Engineer: The target is a DUF982 domain-containing protein from Bosea caraganae, possibly just one domain of it: MPMFWFSPAVKVETGTASRGYAVTNVQRAADFLLSWKHLGGPKWKLAAQACIRCLQGEIPPEDVRAPFEDAAREAGKLVEY

The starting design is a 73-residue minibinder: SPKARRRRMLQRQIRRLMRRVRRLRRRFNRLSRELARQGRPNPDIERQMRQLYVMMYETMLRVADKQDQIRNL

Backbone model:
């Protein structure tokens, strides 16, 4: 399946890696959003909506990155250098 | 109490919606394995996989709405 790439990567906590996981595409971002137990915050909803719109061809993959980064920060999952 | 009954009802609805998300993910994974077995692009399978992602996210937004309702009790 073609990946919907974005850059730069958004690094997120996985619980097992000290450096986190580098998320580079909408499909992987979508998987992480589904995995976080603190669902439903305002940033989470915006990221989920951006993923839907991108998968439906309404916005480019690049437009998913910032909402996803915001959702990761809201969830306490964002890894910052 | 009425609030407690409402909370339990919303929690049951969330569990049902999460079961639906898991079923959609299993269908996605089955299609992903079929695509890998074919060893070539398949636009029909790829379209179905994208649709399953959309359905999973639409379902998860419904979960988020019910979580908001619990928070506002």
């Amino acid at each position: 399946m073609p990946m919907f790439w974005f850059s730069p990567a958004v690094k997120v906590e996985t619980g097992t890696a000290s450096r986190g996981y580098a998320v580079t595409n909408v499909q992987r971002a979508a998987d992480f959003l589904l995995s976080w137990k603190h669902l439903g915050g305002p940033k989470w909803k915006l990221a989920a909506q951006a993923c839907i719109r991108c998968l439906q061809g309404e916005i480019p993959p690049e437009d998913v990155r910032a909402p996803f980064e915001d959702a990761a920060r809201e969830a306490g999952k964002l890894v910052e250098y | 109490s009425p609030k407690a009954r409402r909370r339990r009802m919303l929690q049951r609805q969330i569990r049902r919606l999460m079961r639906r998300v898991r079923r959609l993910r299993r269908r996605f994974n089955r299609l992903s394995r079929e695509l890998a077995r074919q060893g070539r692009p398949n636009p029909d399978i790829e379209r179905q996989m994208r649709q399953l992602y959309v359905m999973m996210y639409e379902t998860m937004l419904r979960v988020a709405d019910k979580q908001d309702q619990i928070r506002n009790l």

How does it sit?

Analyst: Every structure here is computed, so read each effect on binding as a prediction, not a measurement. The binder leans mainly on its second helix. Its Tyr53 hydrogen-bonds to the target's Asp31 and Gln27 backbone, while its Tyr57 lies among the target's Ala30, Leu33, Leu34, Ala48 and Ile52. Further along, binder Met60, Leu61 and Ala64 cover the region around target Leu39, Trp44 and Lys45.

Binder Phe28, Leu35, Glu46 and Met49 gather around the target's Met1. Salt bridges link binder Arg25 to target Asp31, and binder Asp68 to target Lys45.

Engineer: Call the best design so far the template, and compare each round's mutations of the binder with it. Is p.Glu46Asp predicted to outperform the template?

Analyst: No, they are predicted to perform alike. Glu46, on the second helix, rests against the target's Met1 and Pro2. The shorter aspartate keeps the charge and those contacts, and adds a hydrogen bond to the Met1 backbone. A bond to an exposed chain end may gain little over bonding to water. Glu46 stays.

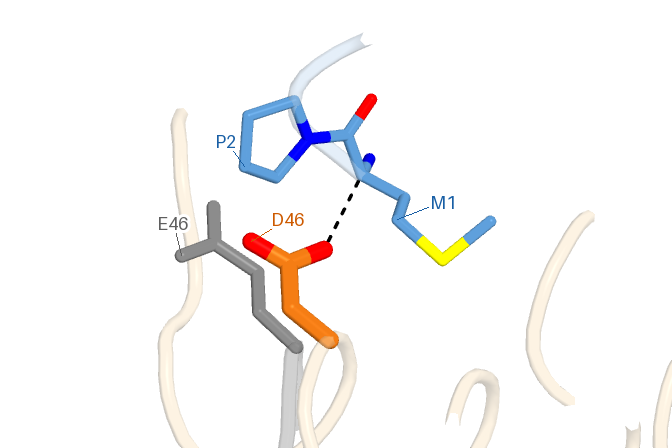
The p.Glu46Asp mutation beside target Met1 and Pro2, with the old side chain gray, the new one orange and target residues blue. Throughout, dashed lines are the polar contacts of just the one model drawn; only those that persist from model to model count as bonds in the text.

Engineer: What's the likely effect of p.Met49Leu?

Analyst: Likely no real change in binding. Methionine and leucine both lie against the target's Met1. They are nonpolar and similar in size, and this contact seems indifferent to whether the chain is flexible or branched. The template keeps Met49.

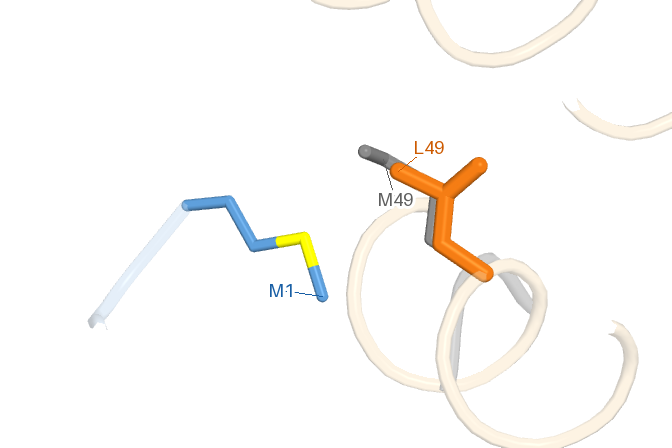
The p.Met49Leu mutation beside target Met1.

Engineer: Explain what p.Ala64Phe does to binding.

Analyst: It is predicted to impair it. Ala64 sits close against the target's Gly40 and Lys45, where a methyl group needs little room. An aromatic ring probably crowds that spot, though the variant has no reliably modelled position on the target to confirm it. Ala64 stays.

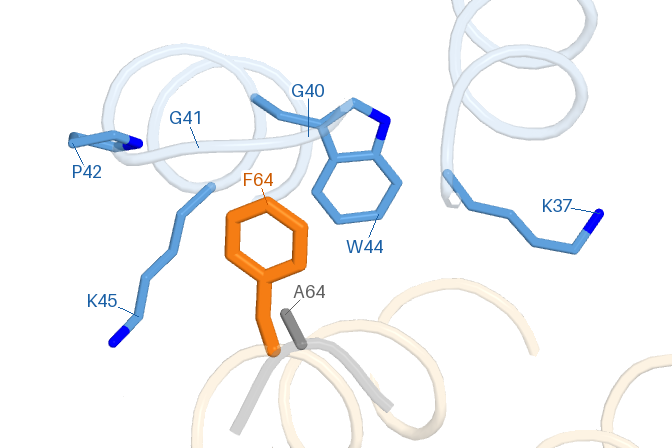
The p.Ala64Phe mutation near target Gly40, Trp44 and Lys45.

Engineer: Briefly: p.Tyr57Arg and binding?

Analyst: Greatly impairs it, by prediction. Tyr57 occupies the nonpolar patch between the target's Leu34 and Ile52 and hydrogen-bonds to the Ala30 backbone. The arginine variant can't be placed with confidence, so its contacts are unknown. I infer that burying a charged group there costs too much, as it would shed water with little to compensate. The mutation is dropped.

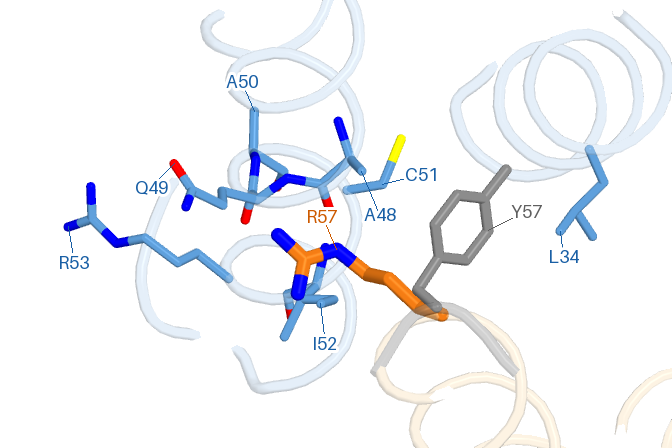
The p.Tyr57Arg variant laid onto the earlier design's pose, near target Leu34, Ala48 and Ile52.

Engineer: Is p.Phe28His good or bad news for binding?

Analyst: Good news in the prediction, and it becomes the template. Phe28, on the first helix, touches the target's Met1, whereas the smaller, more polar histidine makes no lasting target contact. Elsewhere, binder Arg50 gains contact with target Leu55, and binder Leu61 loses it with target Gln49. The binder may settle a little differently, but these contacts don't clearly explain the gain.

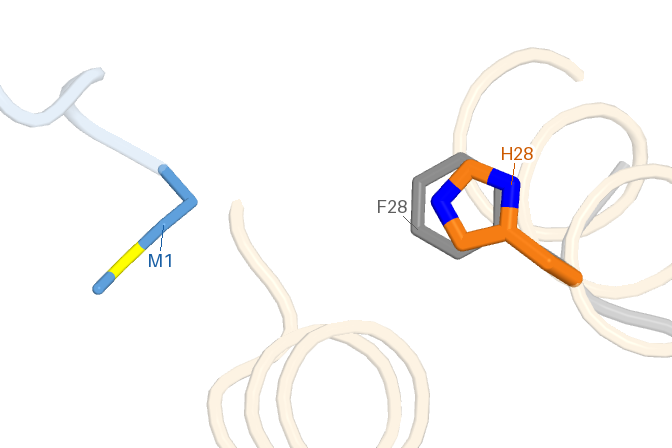
The p.Phe28His mutation with target Met1.

Engineer: Tell me whether p.Asn29Asp leaves binding better or worse.

Analyst: Neither; predicted binding looks about equal. Neither residue at this first-helix position holds on to the target, so the added negative charge has no direct partner. Binder Met60 picks up target Leu34 and binder Leu61 picks up target Trp44, while binder Tyr53 slips off target Ala30, to no net benefit. Asn29 stays.

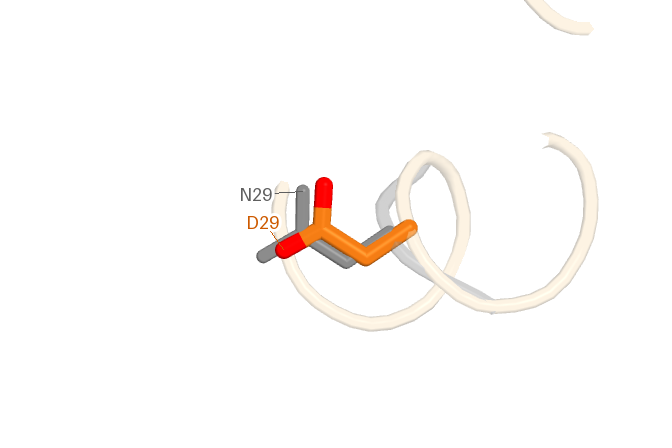
The p.Asn29Asp mutation, with no target residue close enough to draw.

Engineer: Is p.Arg25Glu expected to outperform the template?

Analyst: No, it is expected to underperform. In this template's model, Arg25 lies against the target's Leu34, and glutamate gives up that contact. The reversal also puts a negative charge near the target's Asp31, the arginine's partner in the starting design, so repulsion is a plausible cause. New contacts elsewhere, including binder Met18 and Met60 with target Lys37, don't make up for it. Arg25 stays.

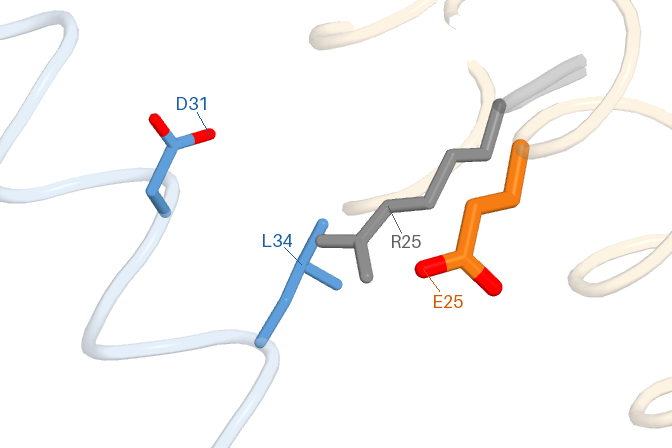
The p.Arg25Glu mutation near target Asp31 and Leu34.

Engineer: What's the likely effect of p.Glu58Gln?

Analyst: Likely no real change. Glu58 only grazes the target's Ile52 and Gln56, and glutamine does the same. The swap removes the charge while keeping the shape, which suggests the charge does little at this edge of the interface. It isn't adopted.

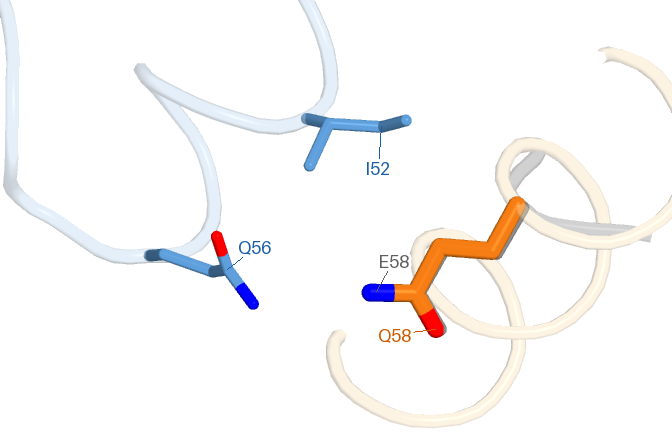
The p.Glu58Gln mutation near target Ile52 and Gln56.

Engineer: Explain what p.Tyr57Ser, p.Glu58Asp and p.Asp68Ala do together.

Analyst: They enhance predicted binding, and all three enter the template. Ser57 keeps only the target's Ile52 from tyrosine's broad footprint and loses the backbone hydrogen bond. Asp58 just brushes Ile52, and Ala68 gives up the salt bridge to the target's Lys45. Meanwhile, binder Tyr53 gains packing against target Gln27 and Asp31, and binder Met60 against target Leu34.

Removing the bulky ring may let the helix seat better, but the mutations come together, so none can claim the credit alone.

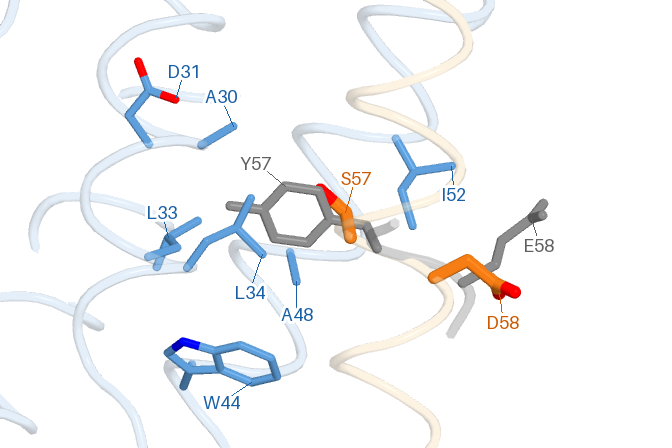
The p.Tyr57Ser and p.Glu58Asp mutations near target Ala30, Leu34, Trp44 and Ile52.

Engineer: Briefly: p.Asp65Gln and binding?

Analyst: Severely impairs it, according to the prediction. In this template, binder Asp65 forms the salt bridge with the target's Lys45. Glutamine can hydrogen-bond but has no charge to offer, and the variant's placement becomes uncertain. With the binder's Asp68 already gone, Asp65 probably anchors this end of the helix. It stays.

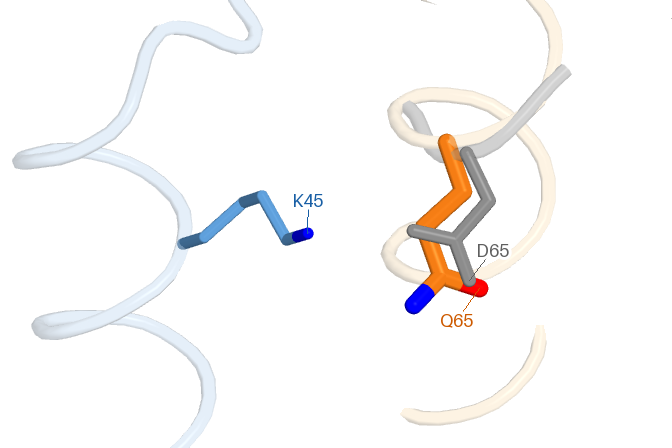
The p.Asp65Gln variant laid onto the earlier design's pose, beside target Lys45.

Engineer: Is p.Ala64Lys good or bad news for binding?

Analyst: Bad news in the model. Ala64 now touches the target's Trp44. Lysine keeps that contact and reaches the target's Gly40, and binder Val54 gains target Ile52, yet the added contact doesn't help. Lysine's charge may be unwelcome near the target's Lys45. Since phenylalanine also does worse, limited room is the simpler inference. Ala64 remains.

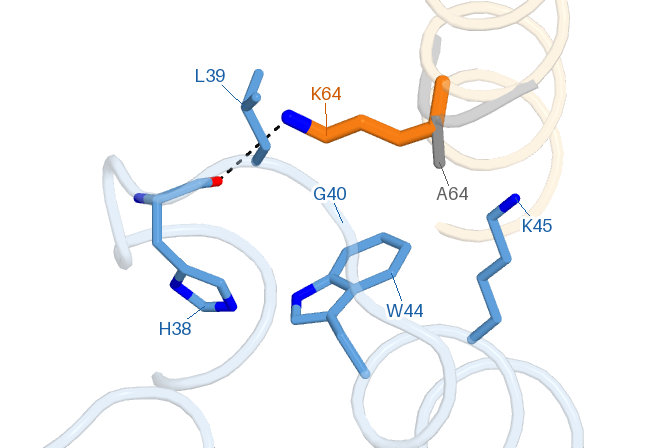
The p.Ala64Lys mutation near target Gly40, Trp44 and Lys45.

Engineer: Tell me whether p.Ser57Leu leaves binding better or worse.

Analyst: Far better, by prediction, and it becomes the template. Serine touches only the target's Ile52, while leucine also reaches its Ala30 and Leu34. Leucine suits a helix and can bury nonpolar surface against this patch. It plausibly fills the space serine leaves open, without tyrosine's bulk or arginine's charge.

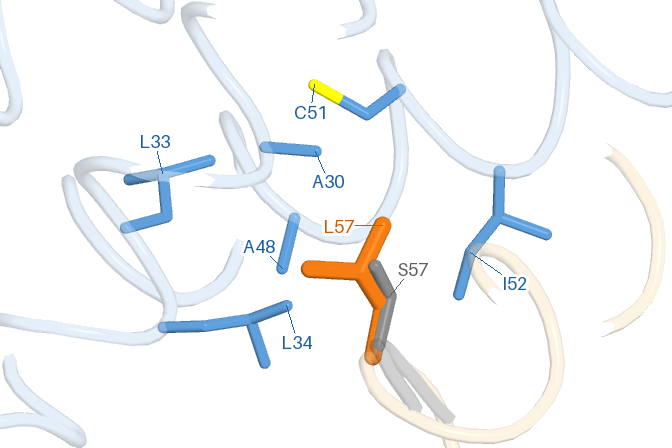
The p.Ser57Leu mutation among target Ala30, Leu34 and Ile52.

Engineer: Is p.Leu61Ile predicted to outperform the template?

Analyst: No, they are predicted to perform alike. Both isomers sit against the target's Trp44, Lys45 and Ala48, so moving the branch point seems tolerable. Binder Tyr53 gains target Leu55 and binder Leu57 gains target Ala48, with no evident payoff. Leu61 stays.

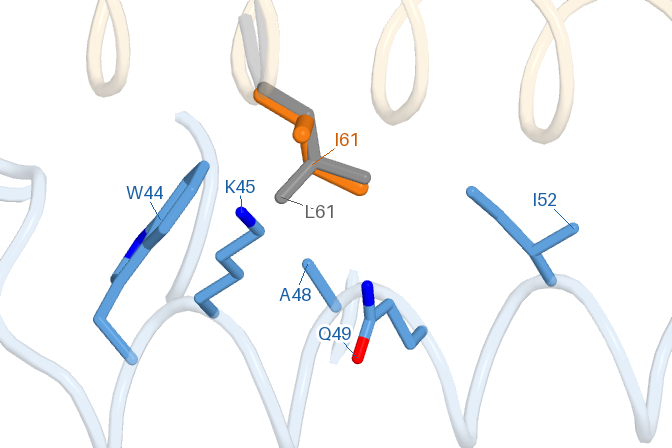
The p.Leu61Ile mutation beside target Trp44, Lys45 and Ala48.

Engineer: What's the likely effect of p.Arg50Glu, p.Tyr53Asn and p.Leu61Val together?

Analyst: Likely a large loss in binding. In the template, Arg50 lies against the target's Phe4. Tyr53 covers the target's Gln27, Ala30 and Asp31 and hydrogen-bonds to its Arg28 and Asp31, while Leu61 covers the patch at target Trp44.

The variant reverses a charge, replaces a ring with a short amide and trims a nonpolar side chain, and no dependable binding arrangement emerges. Losing Tyr53 is a reasonable suspect, but the blame can't be divided. None is kept.

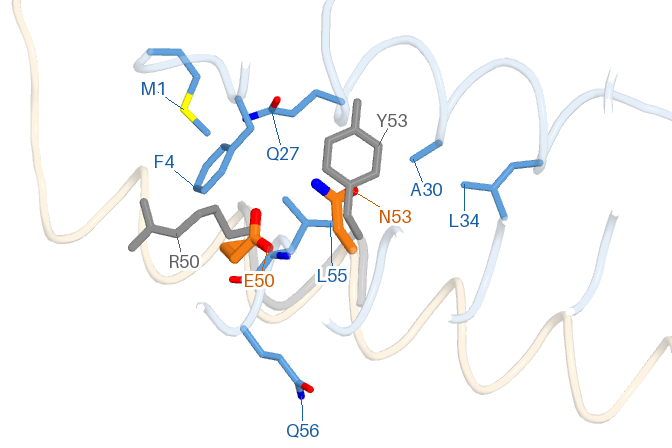
The p.Tyr53Asn and p.Arg50Glu mutations laid onto the earlier design's pose, near target Phe4, Gln27, Ala30 and Leu55.

Engineer: Explain what p.Met60Val does to binding.

Analyst: It leaves predicted binding essentially unchanged. Valine is shorter but still meets the target's Leu34, Leu39 and Trp44, as methionine does. This patch appears content with either nonpolar side chain. Met60 stays.

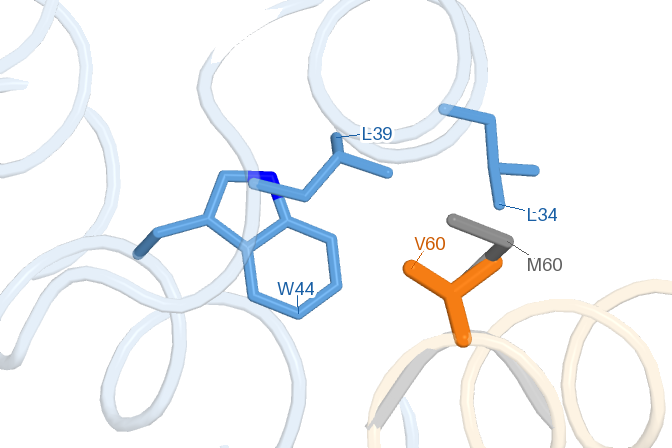
The p.Met60Val mutation among target Leu34, Leu39 and Trp44.

Engineer: Briefly: p.Glu46Trp and binding?

Analyst: No real effect is predicted. Tryptophan rests on the target's Met1 and Pro2, like glutamate. Binder Arg50 gains packing and a backbone hydrogen bond with target Leu55, while binder Leu35 loses target Met1. With both aspartate and tryptophan tolerated, position 46 seems to care little about size or charge. Glu46 remains.

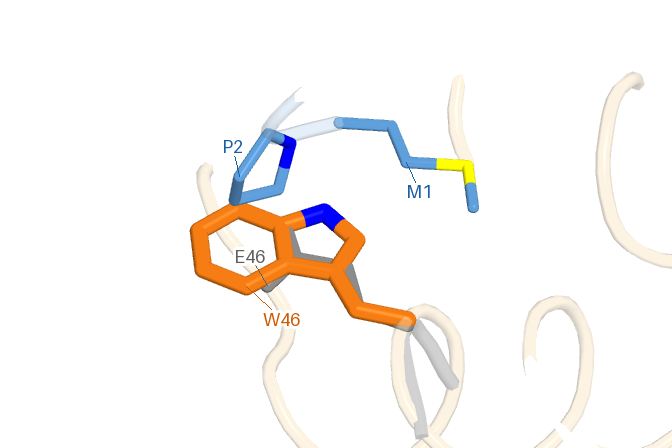
The p.Glu46Trp mutation beside target Met1 and Pro2.

Engineer: Is p.Arg25Val good or bad news for binding?

Analyst: Neither, as modelled. Here Arg25 forms a salt bridge with the target's Asp31. Valine makes no stable target contact, and binder Tyr53 gains target Leu55. The bridge therefore looks dispensable. That suggests glutamate's earlier penalty comes from adding negative charge more than from losing arginine, although the templates differ. Arg25 stays.

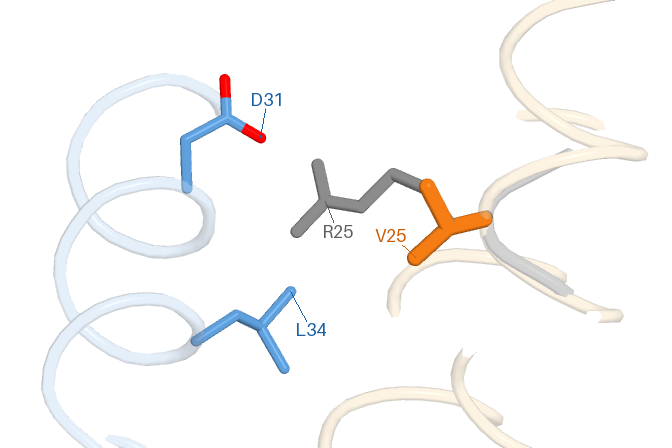
The p.Arg25Val mutation near target Asp31 and Leu34.

Engineer: Which design comes out best overall?

Analyst: The template from round 12, which differs from the start by p.Phe28His, p.Tyr57Leu, p.Glu58Asp and p.Asp68Ala. It is predicted to bind far better than the starting design, and its interface is modelled with confidence.

Its sequence is: SPKARRRRMLQRQIRRLMRRVRRLRRRHNRLSRELARQGRPNPDIERQMRQLYVMMLDTMLRVADKQAQIRNL

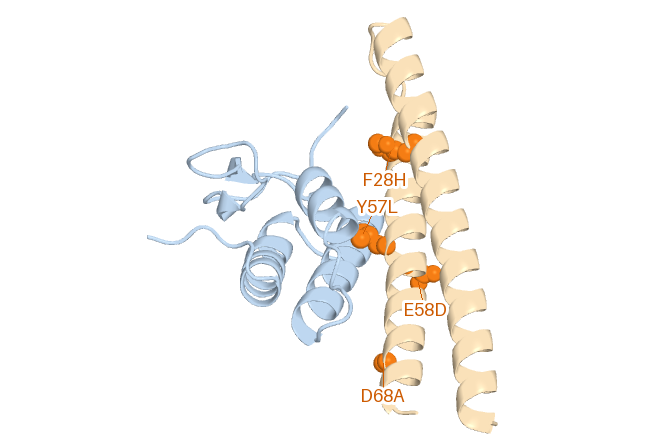
The whole final complex, with the target pale blue, the binder pale orange and side chains that differ from the start as orange spheres.

Engineer: So what does this target want from a binder?

Analyst: The predictions favor a helix laying nonpolar side chains along the target's Ala30, Leu34, Trp44, Ala48 and Ile52. Leucine is the favored residue among those tried at binder position 57. Beside it, methionine or valine serves at 60, and leucine or isoleucine at 61. Binder Val54 and Met56 extend that surface, though neither is varied.

They also favor polar anchors on either side: aspartate at binder position 65 for the target's Lys45, and probably tyrosine at 53 for its Arg28 and Asp31, although Tyr53 is never changed alone. Position 64 does best small, and histidine is preferred to phenylalanine at 28 for unclear reasons. Binder positions 29, 46, 49 and 58 tolerate the substitutions tried.

What the predictions advise against in the binder is arginine at 57, large side chains at 64, glutamate at 25, losing the negative charge at 65, and the combined move to Glu50, Asn53 and Val61.